# A minibinder against MecI, side chain by side chain

The target is the methicillin resistance regulatory protein MecI from Planctomycetia.

Target sequence: MSRPDDLPALSEAQWEIMNLVWDRGECSVADVWKVLQERRGVARNTVQTLMIRLKEKGWLSAREVDGAFLFTPTVSRDCSQQSTVQRLIETVFNGSAEGLVLSLLHGGALSTGEVERLRRLIASSRKKES

Starting binder sequence: SSPDEMGVALLFFMRAAFSGKKPTEADFARVEEILREVERIEDEKKREALSDLAHLTLHAMNS

Structure prediction before any mutation:
């Protein structure tokens, strides 16, 4: 069971790789390199190093299939967003999920349905009772 | 902008992108400005949380 809560921060290139893997569900090094060579001009071994580091950081897992490694995300994009929101509440809003929700409501950014989904997300991200 | 205002703005842009709204050039400029401001935040935990959120937001906007 993957937890989204304590994953280390990522560089811009590593975020780009994560987003590619999330979009496709799973990727080999070649799959990612095909895209990144066009965008950044990076060598394949550079992409391999970045993907291995993402695995070491706990963002990707790898399995061997037919003699090649396939990388999959350990957390969904949605769970990564939830973890990032939890960290935002804990740091910027001093642990006050209510404060975040009130700020969003006062800013007019959320619909009623989005408020309810955010309320449920915040409830799931709260720390265990102290 | 304060860190809480940055966080709210980033969440707003991410939500709009997931709803299929096309971001404007001004929207991208505002997120990029937030990224520069985030790098000046002294509190490491706040900086990292906002930086990660900003990168997720930019990806959603570019999708």
């Amino acid at each position: 069971m993957s937890r989204p809560d304590d994953l280390p921060a990522l560089s811009e290139a590593q975020w780009e790789i994560m987003n590619l893997v999330w979009d496709r569900g799973e990727c080999s090094v070649a799959d990612v390199w095909k895209v990144l060579q066009e965008r950044r001009g990076v060598a394949r071994n550079t992409v391999q190093t970045l993907m291995i580091r993402l695995k070491e950081k706990g963002w990707l897992s790898a399995r061997e299939v037919d003699g090649a490694f396939l990388f999959t995300p350990t957390v969904s994009r949605d769970c990564s967003q939830q973890s990032t929101v939890q960290r935002l509440i804990e740091t910027v809003f001093n642990g006050s999920a209510e404060g975040l929700v009130l700020s969003l409501l006062h800013g007019g950014a959320l619909s009623t349905g989005e408020v309810e989904r955010l309320r449920r997300l915040i409830a799931s991200s709260r720390k265990k009772e102290s | 902008s304060s860190p809480d205002e940055m966080g709210v703005a980033l969440l707003f842009f991410m939500r709009a992108a997931f709803s299929g709204k096309k971001p404007t050039e001004a929207d991208f400029a505002r997120v990029e400005e937030i990224l520069r401001e985030v790098e000046r935040i002294e509190d490491e935990k706040k900086r990292e949380a906002l930086s990660d959120l900003a990168h997720l937001t930019l990806h959603a906007m570019n999708s």

All structures and binding effects described here are computed predictions, and none has been measured.

## Binder helices 1 and 3

The H59K mutant shows reduced predicted binding compared with the starting design, which is the first parent. Binder His59, on helix 3, rests against target Asn19 and hydrogen-bonds to target Arg77. The mutant has no reliably modelled position on the target, so its contacts are unknown. A plausible explanation is that lysine cannot accept a hydrogen bond as histidine can, and brings a positive charge near the arginine. His59 stays.

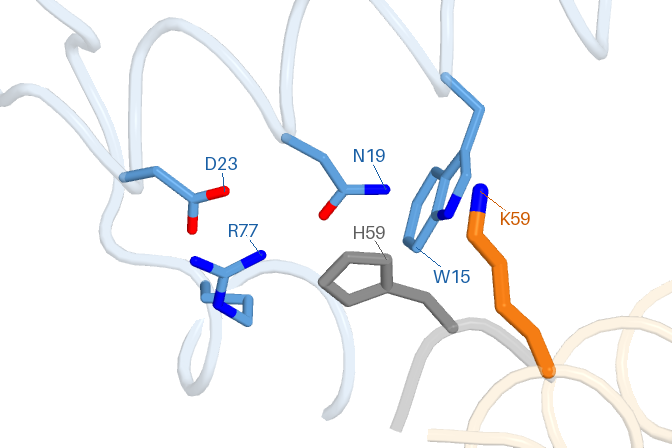
H59K near target Trp15, Asn19, Asp23 and Arg77, with the old side chain in gray, the new one in orange and target residues in blue. Only one of the repeated predictions is pictured each time, with dashes for its possible hydrogen bonds; some don't hold up in repeat predictions, and the text doesn't count them.

The predicted effect of D4F on binding is a loss. Binder Asp4, near the start of helix 1, lies against target Phe93. Pairing that ring with another aromatic sounds reasonable, yet the mutant's placement is uncertain. The position may be partly exposed to water, where a charged side chain is more comfortable. The parent keeps Asp4.

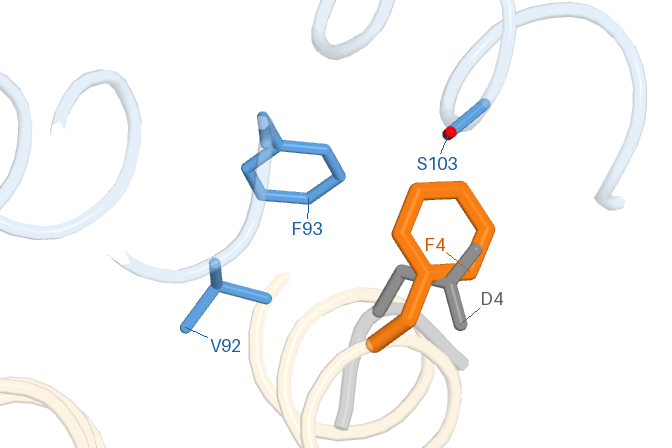
D4F beside target Val92, Phe93 and Ser103.

With R15L, the binder is expected to bind far more readily. Binder Arg15, on helix 1, forms a salt bridge with target Glu114, whereas leucine nestles against target Glu114, Arg117 and Leu118. Its neighbours join in: binder Phe18 meets target Arg117, binder Ser19 meets target Glu114, and binder Lys21, in the following loop, takes over the salt bridge. Charged residues have nonpolar stems, and leucine probably fits against these while removing a positive charge near target Arg117. This mutant becomes the parent.

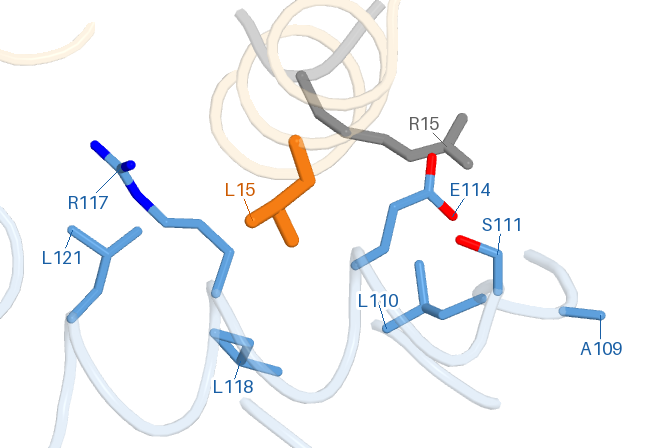
R15L among target Ala109, Leu110, Ser111, Glu114, Arg117, Leu118 and Leu121.

For E48D+D52F, the computation gives much weaker binding. On helix 3 of the parent, Glu48 touches target Ala9, while Asp52 lies against target Trp15, hydrogen-bonds to it and pairs with target Arg87. No dependable complex emerges for the mutant. Phenylalanine can make neither polar interaction, and the shorter acid at position 48 has less reach, but the cost cannot be divided between the edits. Both are dropped.

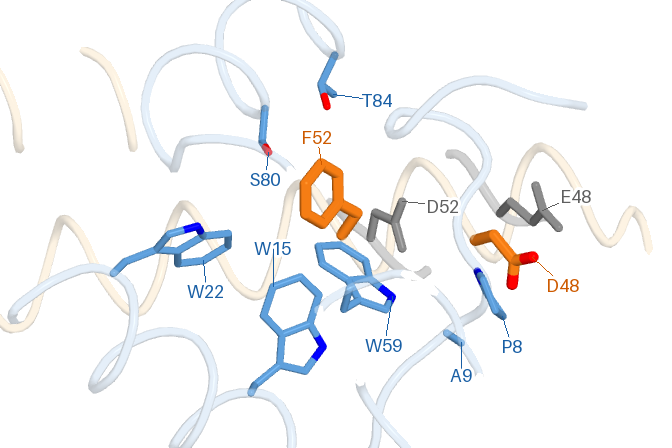
E48D+D52F with target Pro8, Ala9, Trp15, Trp22, Trp59, Ser80 and Thr84.

The L11N mutant shows greatly reduced binding in the prediction. Binder Leu11, in the middle of helix 1, sits against target Leu100 and Leu104, and with asparagine there the binder cannot be placed with confidence. The two side chains are similar in size, so polarity is the likely problem: an amide pressed against leucines gives up water and finds no hydrogen-bond partner in those side chains. Leu11 stays.

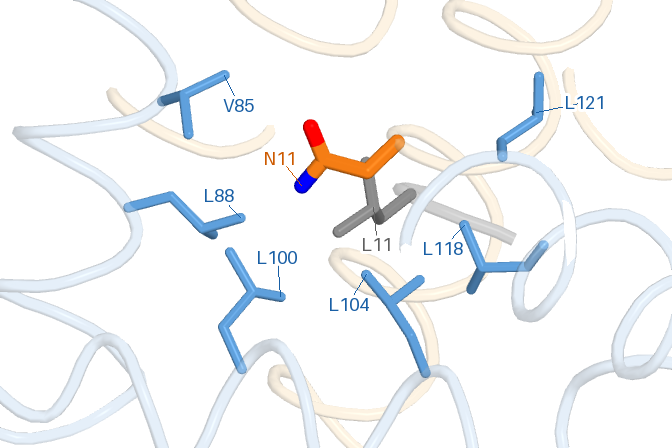
L11N with target Val85, Leu88, Leu100, Leu104, Leu118 and Leu121.

## From target Phe93 outward along the helices

The predicted effect of D4R on binding is a gain. Binder Arg4 keeps the contact that aspartate has with target Phe93, and also lies along target Val92 and hydrogen-bonds to its backbone. Arginine seems to suit this spot because its long stem can cover nonpolar atoms while its charged tip donates a hydrogen bond, which phenylalanine cannot do. Elsewhere, binder Asp52 picks up target Ala9. The parent now carries D4R+R15L.

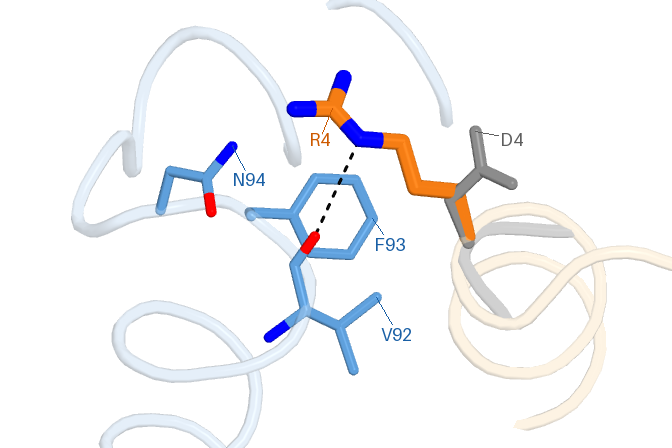
D4R beside target Val92, Phe93 and Asn94.

With R4I+K21Y, the binder is expected to bind far less readily. Isoleucine cannot reproduce the hydrogen bond from binder Arg4 to the backbone of target Val92, and tyrosine cannot replace the salt bridge from binder Lys21 to target Glu114. Either loss could matter, but the mutant's arrangement is too uncertain to inspect. Neither edit is kept.

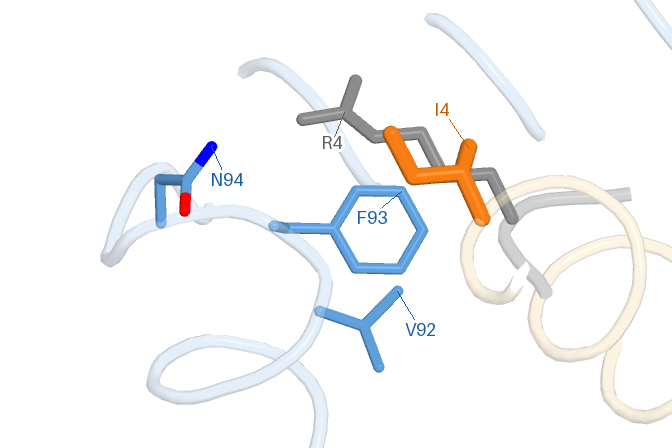
The R4I edit beside target Val92, Phe93 and Asn94.

For L15H+L56R, computed binding is much weaker. Binder Leu15 covers target Glu114, Arg117 and Leu118, while binder Leu56, on helix 3, meets target Trp15, Gln81 and Thr84. Both edits put polar groups where leucine provides nonpolar packing, which may be why the mutant finds no convincing fit. Their separate effects are unknown, and the parent stands.

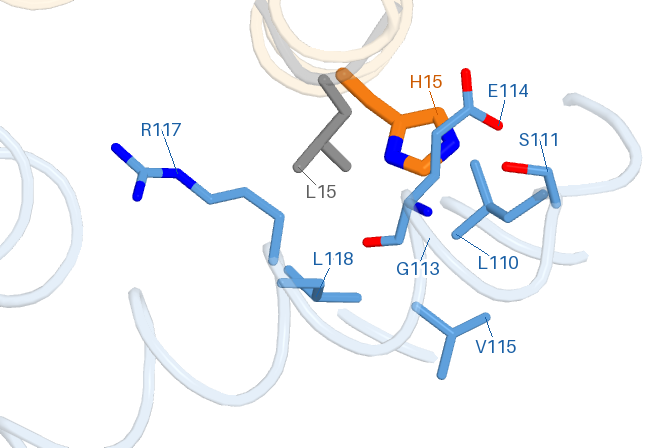
The L15H edit, overlaid on the parent's pose, with target Leu110, Ser111, Gly113, Glu114, Val115, Arg117 and Leu118.

The R4F mutant shows sharply reduced predicted binding. Binder Phe4 still touches target Phe93, but both the packing and the backbone hydrogen bond with target Val92 disappear, and binder Asp52 loses target Ala9. Phenylalanine has now fared worse than both aspartate and arginine here, suggesting that ring contact is no substitute for a polar end group. Arg4 stays.

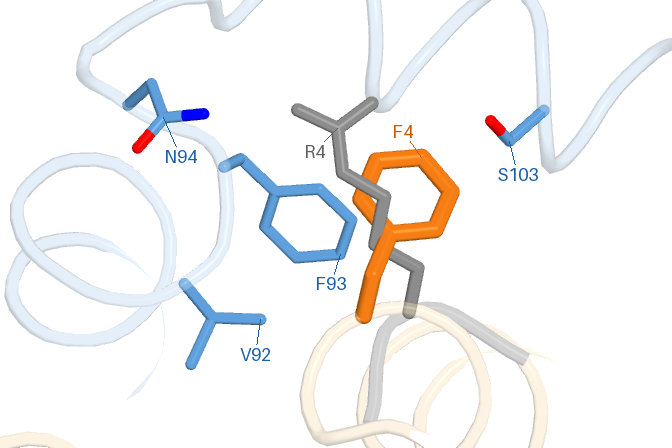
R4F with target Val92, Phe93, Asn94 and Ser103.

For F12S, the binding prediction is about the same as for the parent. Binder Phe12, on helix 1, leans on target Leu110, whereas serine only grazes target Leu104. Binder Ser19 also loses its hydrogen bond and packing with target Glu114. The contacts do not explain why these losses cost so little, a reminder that a visible contact need not be an important one. The parent keeps Phe12.

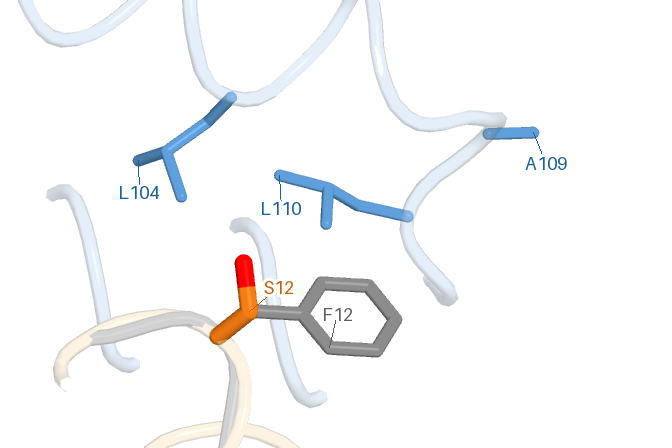
F12S near target Leu104, Ala109 and Leu110.

## Binder helix 2 and the surface around target Trp15

With L35K+L56F, the binder is expected to bind more readily. Binder Leu35, on helix 2, has no lasting contact with the target, but lysine there forms a salt bridge with target Glu12. Binder Phe56 retains leucine's contacts with target Trp15, Gln81 and Thr84 and extends to Trp22, Arg77 and Ser80, so the ring appears to fill the site more completely.

Binder His55 also gains a hydrogen bond to target Glu12. In exchange, binder Glu48 and Asp52 leave target Ala9, and Asp52 loses its hydrogen bond to target Trp15. The gain belongs to the pair, and both edits enter the parent.

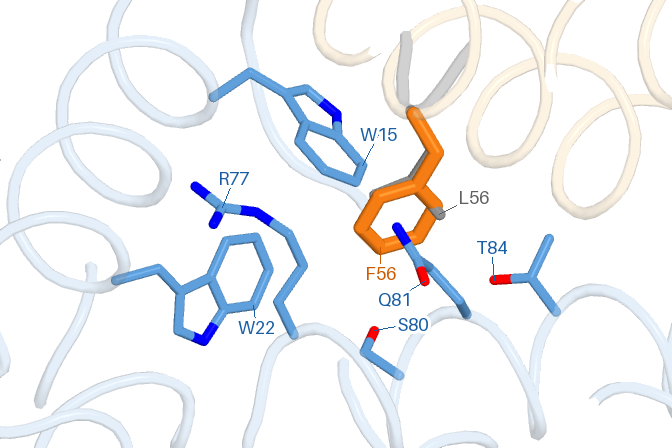
The L56F edit among target Trp15, Trp22, Arg77, Ser80, Gln81 and Thr84.

For E25P, computed binding is essentially unaltered. Neither glutamate nor proline at binder position 25 touches the target consistently. Proline often disrupts helices, but this position lies at the beginning of helix 2, where it is probably easier to accommodate. The edit is not carried forward.

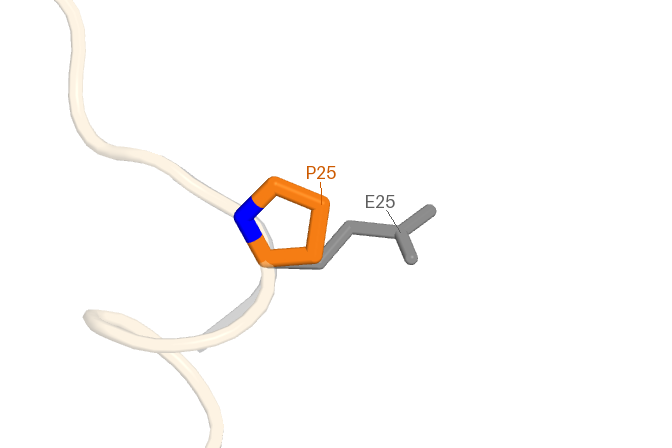
E25P on the binder, with no target residue near enough to draw.

## The packing faces of binder helices 1 and 3

The L15Y+L53T mutant shows greatly reduced modelled binding. In the parent, Leu15 fits against target Glu114, Arg117 and Leu118, while Leu53, on helix 3, only brushes target Thr84 and Leu88. The mutant yields no trustworthy complex. Tyrosine may be too bulky for its site, or threonine, which favors helices less than leucine does, may unsettle helix 3. Both leucines stay.

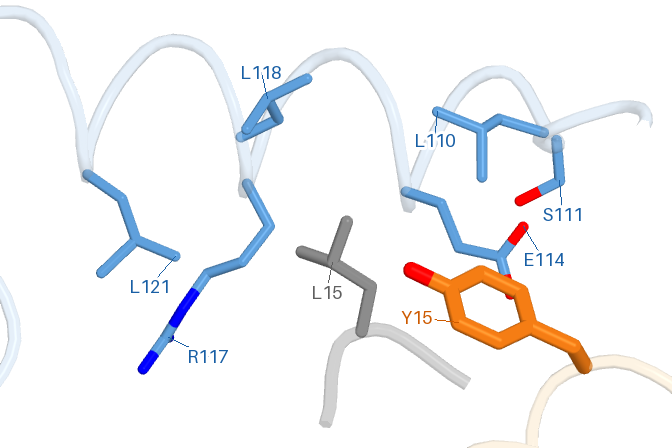
The L15Y edit, overlaid on the parent's pose, with target Leu110, Ser111, Glu114, Arg117, Leu118 and Leu121.

The predicted effect of D52N on binding is a loss. Binder Asn52 still rests on target Trp15, but the salt bridge to target Arg87 is gone, and firmer contact between binder Leu53 and target Thr84 does not make up for it. Asparagine has nearly the shape of aspartate, so the comparison points to the negative charge as the useful feature. Asp52 stays.

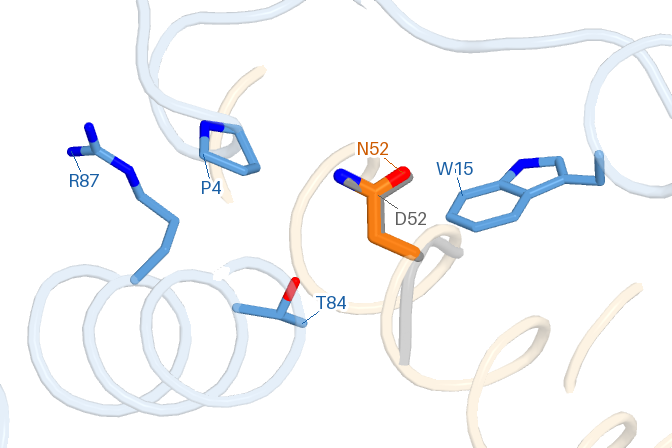
D52N with target Pro4, Trp15, Thr84 and Arg87.

With F56N+H59F, the binder is expected to bind far less readily. Binder Asn56 touches target Trp15 and Gln81 and hydrogen-bonds to Thr84, but no longer reaches Trp22, Arg77 or Ser80. Binder Phe59 contacts target Asn19 and Arg77 without histidine's hydrogen bond.

The changes spread: binder Val8 loses target Phe93, and binder Leu15 loses target Glu114 and Arg117. New packing of binder Phe12, Asp52 and Leu53 against target Ala109, Arg87 and Leu88, respectively, apparently cannot compensate. The parent is retained.

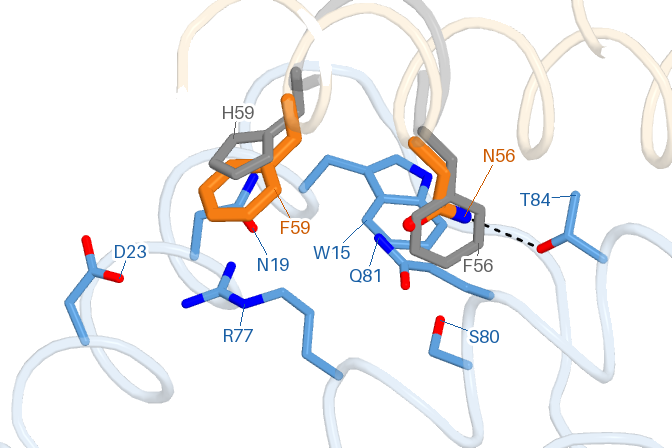
F56N+H59F with target Trp15, Asn19, Asp23, Arg77, Ser80, Gln81 and Thr84.

For F56N alone, computed binding is also much weaker. Of the broad surface under the parent's ring, binder Asn56 keeps only target Gln81. The binder shifts on the target, with its Leu11 leaving target Leu104 and its Leu15 leaving target Glu114 and Arg117. This edit is thus enough for a large loss without H59F, and the ring probably helps seat the whole binder. Phe56 stays.

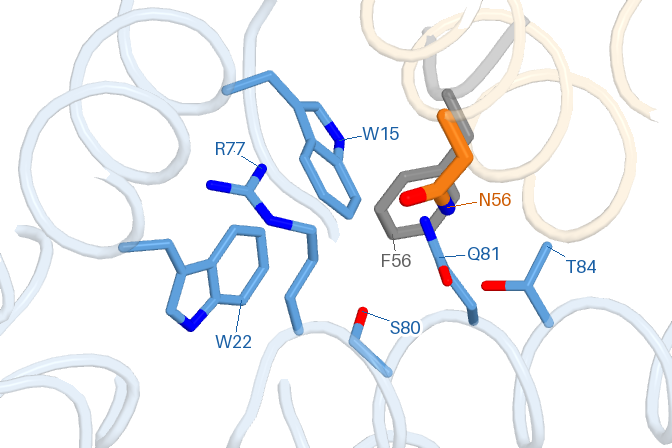
F56N among target Trp15, Trp22, Arg77, Ser80, Gln81 and Thr84.

## The whole interface

The best design of the series carries D4R+R15L+L35K+L56F. It is predicted to bind far better than the starting design, and its interface is modelled with confidence.

Final binder sequence: SSPREMGVALLFFMLAAFSGKKPTEADFARVEEIKREVERIEDEKKREALSDLAHFTLHAMNS

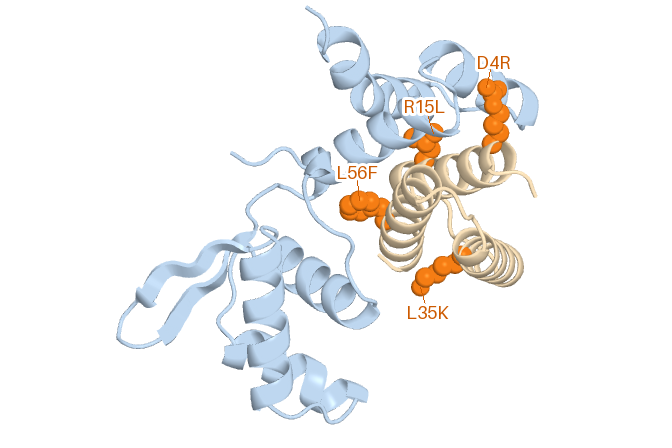
The final complex, with the target in pale blue, the binder in pale orange and the side chains that differ from the start as orange spheres.

On binder helix 1, the predictions favor leucine at position 11, against target Leu100 and Leu104, and at position 15, against target Leu118 and the neighbouring Glu114 and Arg117. At position 4 they favor arginine, which combines packing with a hydrogen bond to the backbone of target Val92.

On helix 3, they favor a large aromatic at position 56 beside target Trp15 and Trp22, a negative charge at 52 for target Arg87, and histidine at 59 for target Asn19 and Arg77. Binder Lys21 and Lys35 pair with target Glu114 and Glu12, although neither is tested alone.

Binder positions 12 and 25 tolerate the substitutions tried. The predictions argue against asparagine at 11 or 56, phenylalanine at 4, arginine at 15, lysine at 59 and removing the charge at 52.